Designing a nanobody against the RQC P-site tRNA stabilizing factor

The target is the RQC P-site tRNA stabilizing factor from Eubacteriales: MRLDKYLKLTRIIKRRTVAKDASSNGIVSVNGKVAKPSTQIKIGDIIQVQFPQSSYKVKVVDIKEHLKKEEATLMYEVIE

The starting nanobody, numbered sequentially rather than by an antibody scheme, is: EVQLVESGGGLVQAGGSLRLSCVASGITVRLHALAWYRQPPGNERDWVATITLFSTVYADSVKGRFTVSRDNAKNTLYLQMNSLEPEDTATYYCWDHRKKIWGQGTLVTVSS

Structure prediction before any mutation:
Amino acid sequence: MRLDKYLKLTRIIKRRTVAKDASSNGIVSVNGKVAKPSTQIKIGDIIQVQFPQSSYKVKVVDIKEHLKKEEATLMYEVIE
Amino acid sequence: EVQLVESGGGLVQAGGSLRLSCVASGITVRLHALAWYRQPPGNERDWVATITLFSTVYADSVKGRFTVSRDNAKNTLYLQMNSLEPEDTATYYCWDHRKKIWGQGTLVTVSS
Repeated sequence: MRLDKYLKLTRIIKRRTVAKDASSNGIVSVNGKVAKPSTQIKIGDIIQVQFPQSSYKVKVVDIKEHLKKEEATLMYEVIE
Repeated sequence: EVQLVESGGGLVQAGGSLRLSCVASGITVRLHALAWYRQPPGNERDWVATITLFSTVYADSVKGRFTVSRDNAKNTLYLQMNSLEPEDTATYYCWDHRKKIWGQGTLVTVSS
């Protein structure tokens, strides 16, 4: 699954404009490497999102193409 | 040891409001996916809402009436319930998805 789709489906980034900007501006890394919107995500990957005053890491624990609303926040675990 | 303890349940008239608390120990509420579920009398346990670091999602039946929040200093999860209806009568449970732990529940009864 593409990184940009994953961030949207899991609601890690709620707003389309922020998700596109985050992926395009190099503030998202996968396994320590700066990622592109098209970067492929797999279970076990570590996604880091860098904000101006904070940084968060999430572990990919599941990937589903079709999510129920209650499942969206269960696809990842916050590590930091 | 991980523990979740709900409180704040009671009897309330339809149209009223109530705030539930879930005090956590052994986890950090800020970092875990925490959820509210409810079990109406004689029915299955239904999902109400989930909060994570990044987002909060609600079941359609409670959206606009219920609000989930947390107080990181008190390690406590809240459920603010407004415009209560008799259909909201249930035992409400706190759930930690990562640890697979339920609280004991708190009963909410909404009278017409």

All structures and binding outcomes here are computational predictions, not assay results.

1. What happens when the binder's CDR2 takes the replacement S55D? Predicted binding is essentially unchanged. Aspartate brings a negative charge where serine had a neutral hydroxyl, but neither version settles into a reliable pose, so there are no contacts to interpret. The starting design remains the incumbent, the best so far.

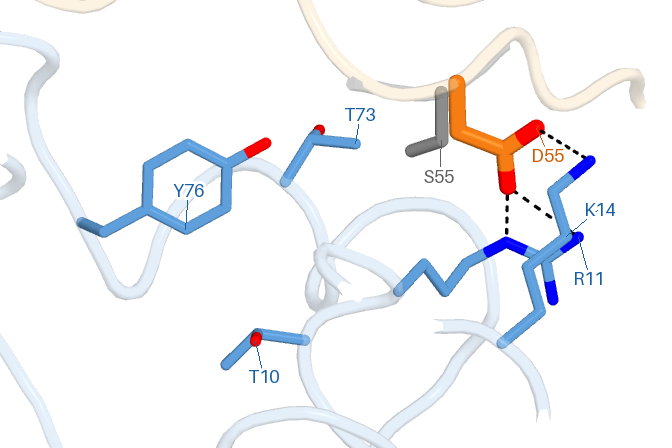
S55D with target Arg11, Lys14 and Thr73; in close-ups the old side chain is gray, the new one orange and the target's residues blue. In every panel, a dashed line is a polar contact in that particular model; the discussion ignores those that don't recur across predictions.

2. How does H97R, in the binder's CDR3, compare? This candidate is predicted to bind more weakly and is set aside. Arginine is longer and more consistently charged than histidine, but with both poses uncertain, no particular contact can be blamed.

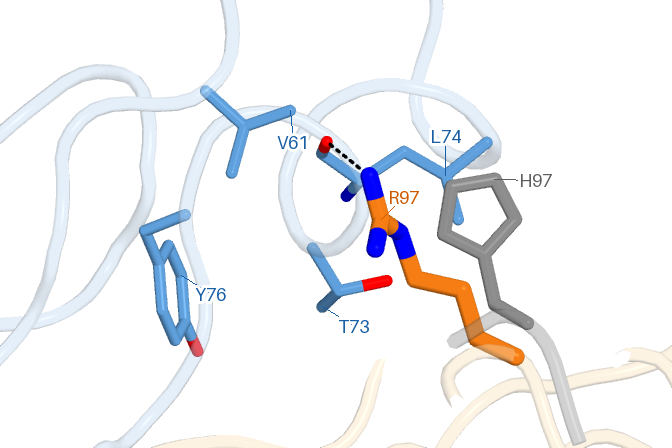
H97R with target Thr73, Leu74 and Tyr76.

3. What does L53P do in CDR2? It is predicted to be beneficial. With Leu53 the binder had no dependable placement; now it has one, with Pro53 lying against the target's strand residues Tyr56 and Val78. Proline offers a compact nonpolar surface and restricts the backbone, which may hold the loop in a shape that fits. This candidate becomes the incumbent.

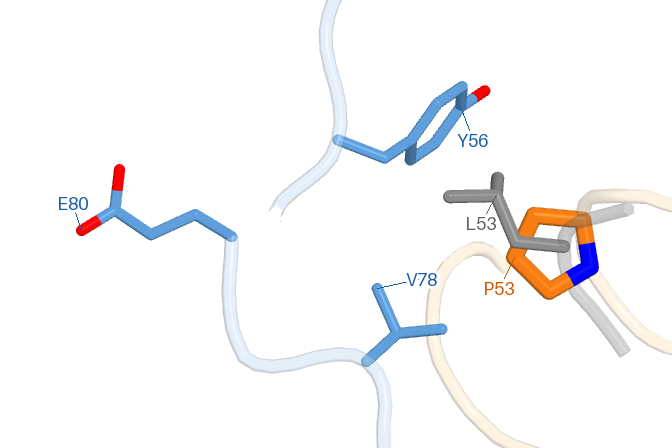
L53P with target Tyr56, Val78 and Glu80.

4. With Pro53 in place, what is the effect of H97R? The predicted effect is negative. The incumbent's His97 rests on Leu74 in a target helix, whereas the arginine candidate has no trustworthy pose. A flat ring may suit that contact better than a flexible chain at this stage, and histidine stays.

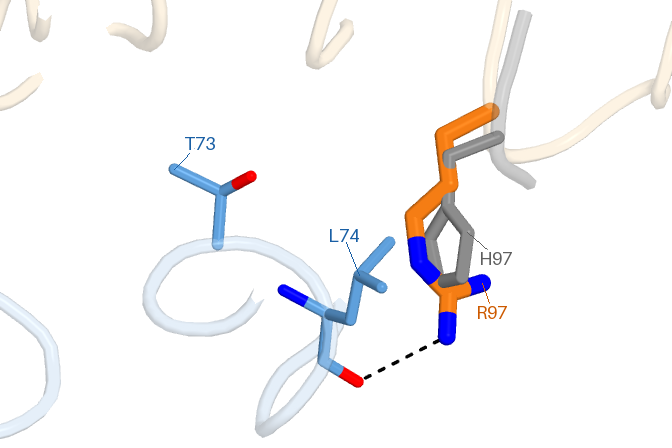
H97R with target Thr73 and Leu74.

5. And S55D on this same incumbent? It is predicted to be deleterious. Ser55 only grazes the target's Arg11 and Thr73, and with aspartate the placement becomes uncertain. An acid near an arginine looks attractive, so the contacts do not explain the result. Serine is retained.

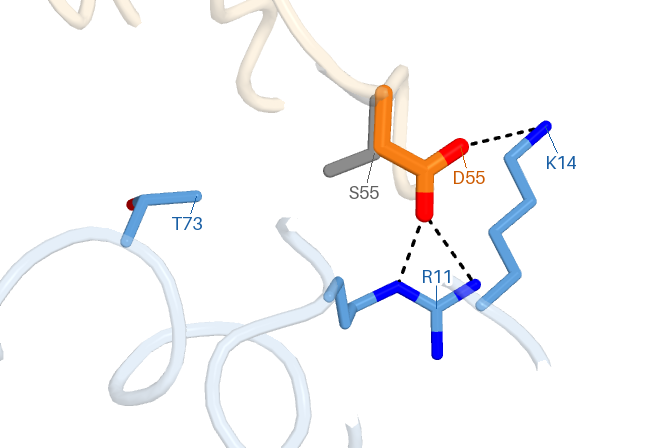
S55D with target Arg11, Lys14 and Thr73.

6. What about T28I, in the binder's CDR1? Predicted binding is reduced, and the replacement is dropped. Neither threonine nor the more hydrophobic isoleucine keeps in touch with the target, so any cause is presumably indirect, perhaps through the shape of the loop.

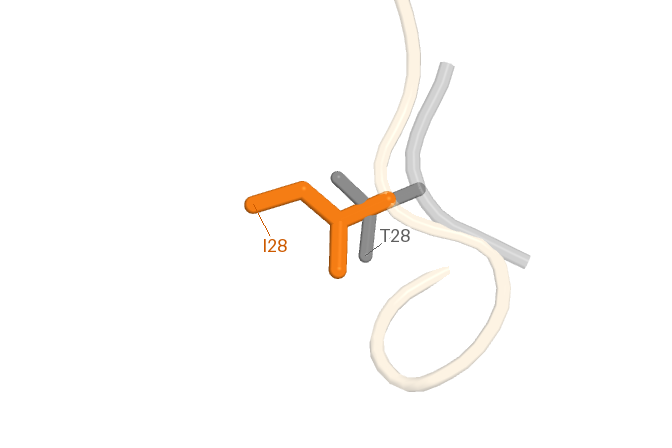
V28's position is shown for T28I, with no target residue near enough to draw.

7. How does the binder respond to V57I in CDR2? The replacement is predicted to be damaging. Val57 sits against Arg11 in a target loop, while isoleucine, larger by just a methylene, leaves the pose in doubt. Space may be limited here, and the incumbent stands.

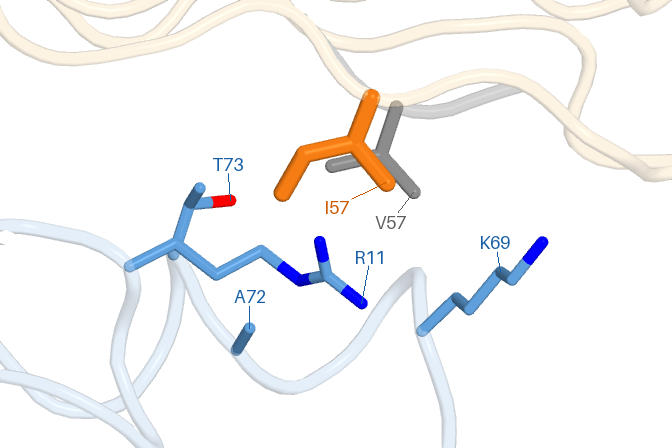
V57I with target Arg11, Lys69 and Thr73.

8. What if the same position takes V57S? This candidate is predicted to bind far more weakly. Valine's contact with the target's Arg11 again gives way to an unreliable pose. Small, polar serine probably cannot supply the nonpolar surface that lies well along an arginine side chain, so valine stays.

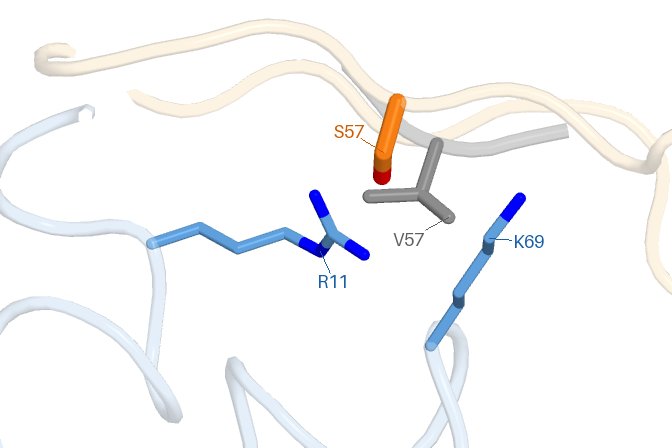
V57S with target Arg11 and Lys69.

9. What comes of A33N in CDR1? Predicted binding is improved. Ala33 hardly reached the target's Thr73, but Asn33 hydrogen-bonds to that residue's backbone and to Tyr76, and also leans on the tyrosine. An amide can both donate and accept hydrogen bonds, which seems to suit these partners. Elsewhere, the binder's Leu31 gains contact with target Tyr56, while its Thr52 loses a hydrogen bond to Tyr76 and its Phe54 leaves Val78. The new incumbent carries Asn33 and Pro53.

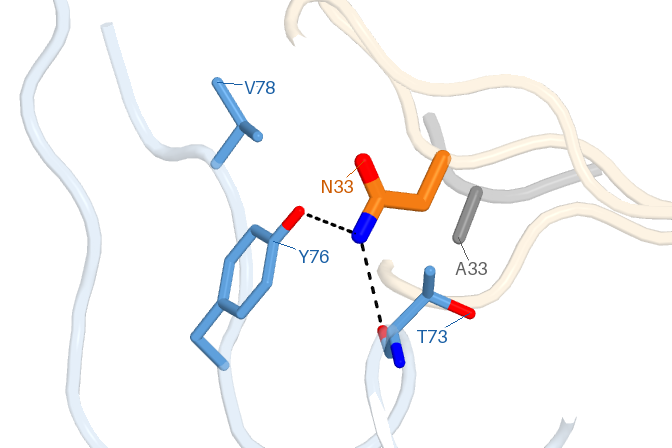
A33N with target Thr73, Tyr76 and Val78.

10. Where does R98T, in CDR3, leave the design? It is predicted to bind more weakly. Arg98 lies along the target's strand residues Glu77 and Ile79 and hydrogen-bonds to the backbone of Val78. Threonine merely brushes Glu77, apparently too short to do the same work, and is not kept.

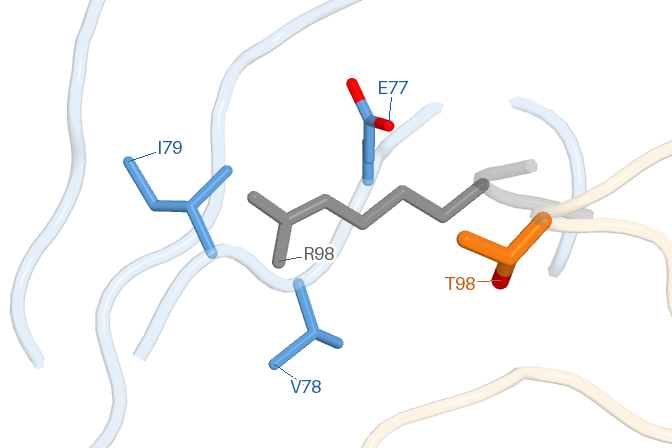
R98T with target Glu77, Val78 and Ile79.

11. Back in CDR2, how does V57T fare? It is predicted to be strongly deleterious. Val57 now touches the target's Arg11 and Lys69, and threonine keeps only Arg11. The binder's Asn33 gains contact with Thr73, but its framework Tyr37 loses a hydrogen bond to Glu70. Threonine has nearly valine's shape, so the hydroxyl is the likely problem. Together, the replacements here suggest a need for both valine's size and its nonpolar character, and it remains.

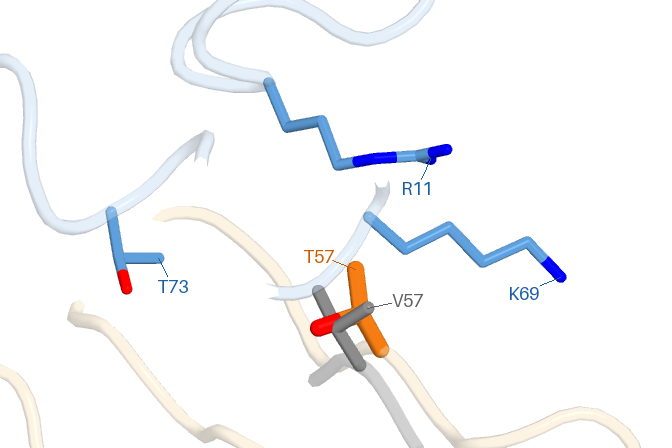
V57T with target Arg11, Lys69 and Thr73.

12. What follows from N33H in CDR1? The predicted effect is strongly negative, so Asn33 stays. Histidine keeps the hydrogen bond to the target's Thr73 backbone and presses on Thr73 and Tyr76, but lacks asparagine's hydrogen bond to Tyr76, which bonds instead to the binder's Thr52. The ring may be too bulky for the amide's geometry, though these modest shifts do not fully explain so large a loss.

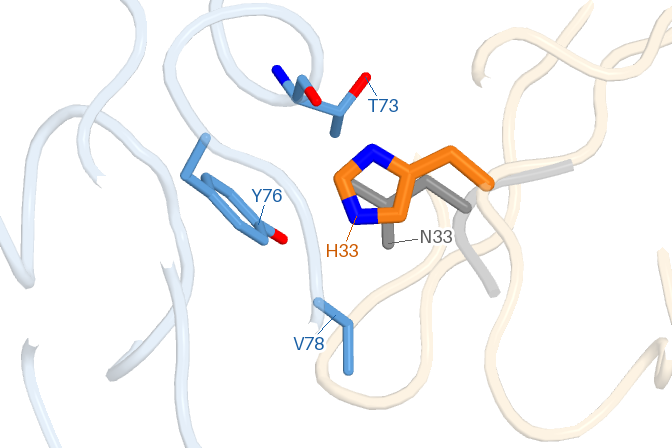
N33H with target Thr73, Tyr76 and Val78.

13. What does F54W mean for CDR2? Predicted binding is reduced. Phe54 nestles in a hydrophobic patch formed by the target's Ile12, Phe51, Tyr56, Val58 and Tyr76. Tryptophan reaches Val78 but gives up Phe51, and the binder's Leu31 and Val57 lose touch with Tyr56 and Arg11, respectively. The larger ring seems to displace its neighbors, and the incumbent keeps phenylalanine.

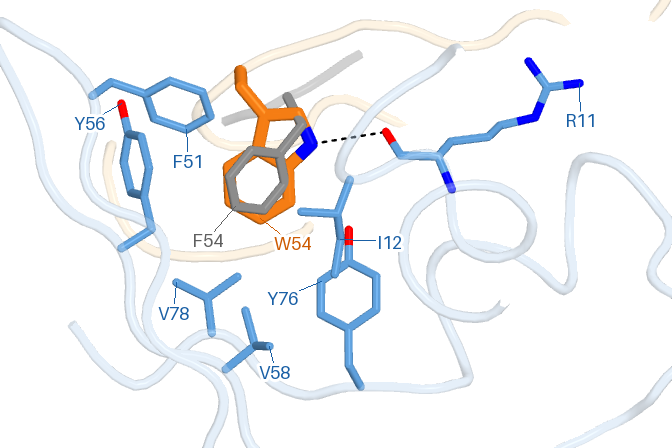
F54W with target Ile12, Phe51, Tyr56, Val58, Tyr76 and Val78.

14. Returning to CDR1, what does N33V do? It is predicted to be highly damaging and is discarded. Valine's side chain cannot reproduce asparagine's hydrogen bonds to the target's Thr73 and Tyr76, and no credible pose emerges. Taken with alanine and histidine, this suggests that the site prefers a compact polar group.

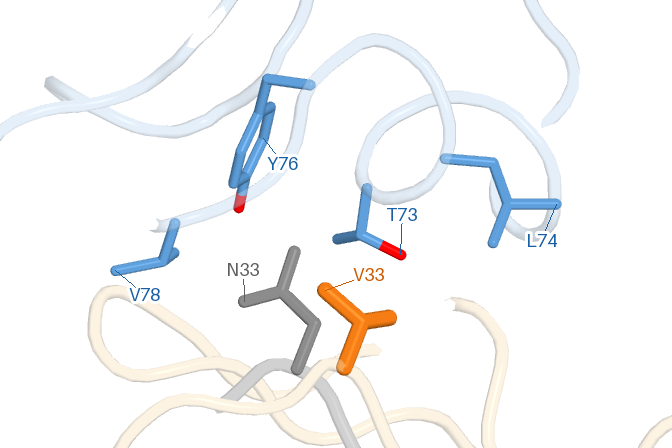
N33V with target Thr73, Leu74 and Tyr76.

15. How does S55D behave on the present incumbent? The replacement is predicted to be advantageous. Ser55 only skimmed the target's Arg11, whereas Asp55 lies against the loop residues Arg11 and Lys14 and forms salt bridges with both. The background differs from that of the previous S55D candidate only by Asn33, which may seat the binder so that these opposite charges can pair. Asp55 joins Asn33 and Pro53 in the incumbent.

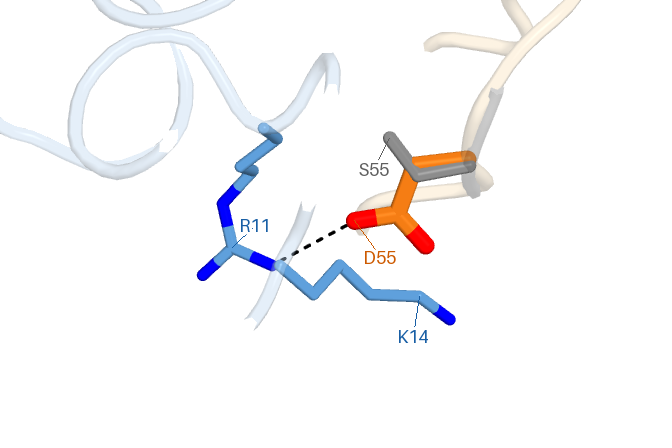
S55D with target Arg11 and Lys14.

16. And H97R in this background? It is predicted to be neutral. His97 rests on the target's Leu74 and hydrogen-bonds to the backbones of Leu74 and Tyr76. Arginine preserves the Leu74 interactions and trades the Tyr76 bond for a salt bridge with Glu77. The exchange appears about even, perhaps because the rest of the interface now holds the pose, and the incumbent is unchanged.

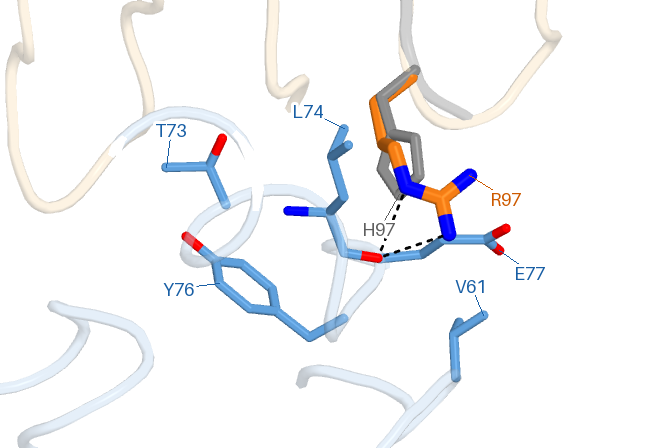
H97R with target Leu74, Tyr76 and Glu77.

17. What is the consequence of F54Y in CDR2? Predicted binding is sharply reduced. Phe54 fills the target's hydrophobic patch around Ile12, Phe51 and Val58, but the tyrosine candidate cannot be placed with confidence. Its added hydroxyl may crowd the site or be buried without a partner. As with tryptophan, a larger, more polar ring seems a poor fit, and phenylalanine stays.

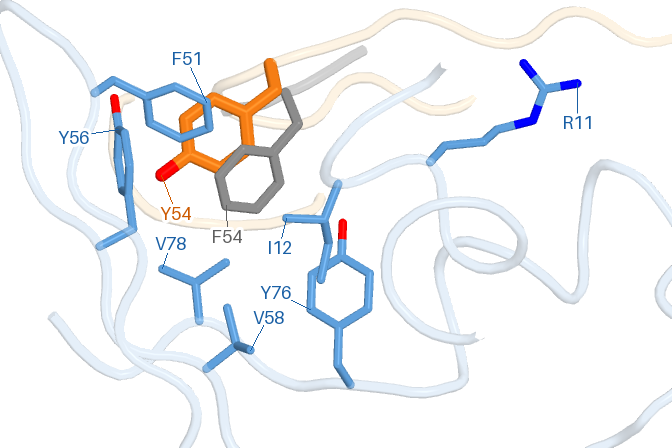
F54Y laid onto the earlier design's pose, with target Ile12, Phe51, Tyr56, Val58 and Tyr76.

18. What happens with Y58F, also in CDR2? It is predicted to be tolerated, with no clear gain. The binder's Tyr58 has only glancing contact with target Lys69, and Phe58 hydrogen-bonds to that lysine through its own backbone. Such a bond needs no particular side chain, so the hydroxyl seems to matter little. The incumbent keeps tyrosine.

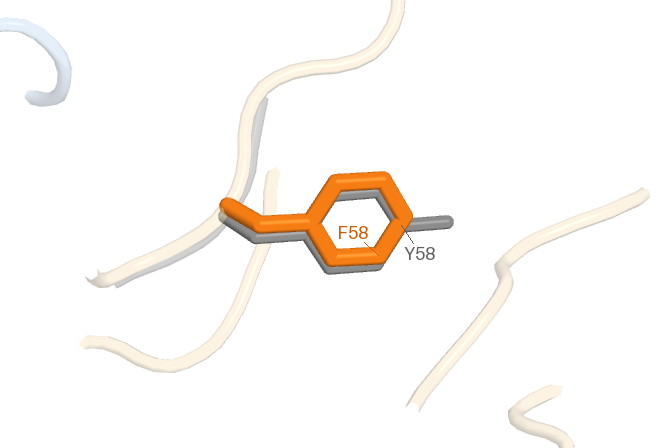
Y58F, with no target residue near enough to draw.

The best design overall is the candidate from step 15, carrying A33N, L53P and S55D. It is predicted to bind far more tightly than the start, although its modelled interface is only moderately certain.

Its sequence is: EVQLVESGGGLVQAGGSLRLSCVASGITVRLHNLAWYRQPPGNERDWVATITPFDTVYADSVKGRFTVSRDNAKNTLYLQMNSLEPEDTATYYCWDHRKKIWGQGTLVTVSS

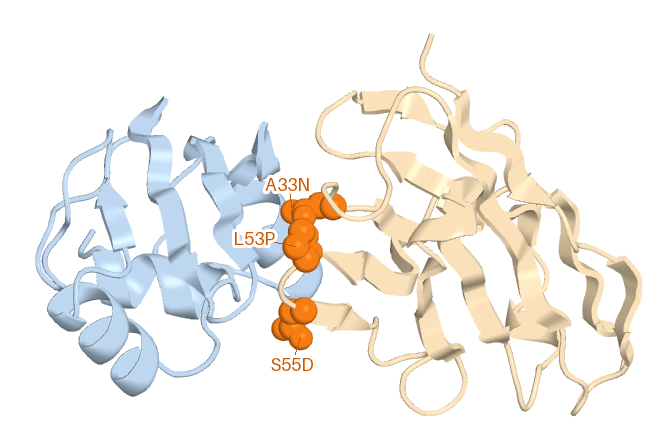
The whole final complex, with the target pale blue, the binder pale orange and the side chains that differ from the start as orange spheres.

What, then, does this target want from a binder? The predictions favor a hydrophobic center in CDR2: proline at 53 against the target's Tyr56 and Val78, phenylalanine at 54 in the patch around Phe51, and valine at 57 against Arg11. Beside it they favor a compact amide at binder position 33, bonding to target Thr73 and Tyr76. With that in place, aspartate at 55 can pair with the target's Arg11 and Lys14.

In CDR3, the predictions favor the reach of Arg98 along the target's Val78 and Ile79, and histidine at 97 against Leu74, with arginine matching it only in the final background. Other modelled contacts were never varied: the binder's Lys100 pairs with target Glu77, and its framework residues Tyr37, Trp47 and Asp60 engage the helix bearing Lys69 and Glu70.

The predictions argue against larger or more polar rings at binder position 54, added bulk or polarity at 57, histidine or valine at 33, a short side chain at 98 and isoleucine at 28. They favor adding a complementary charge once the neighboring contacts can hold it in position.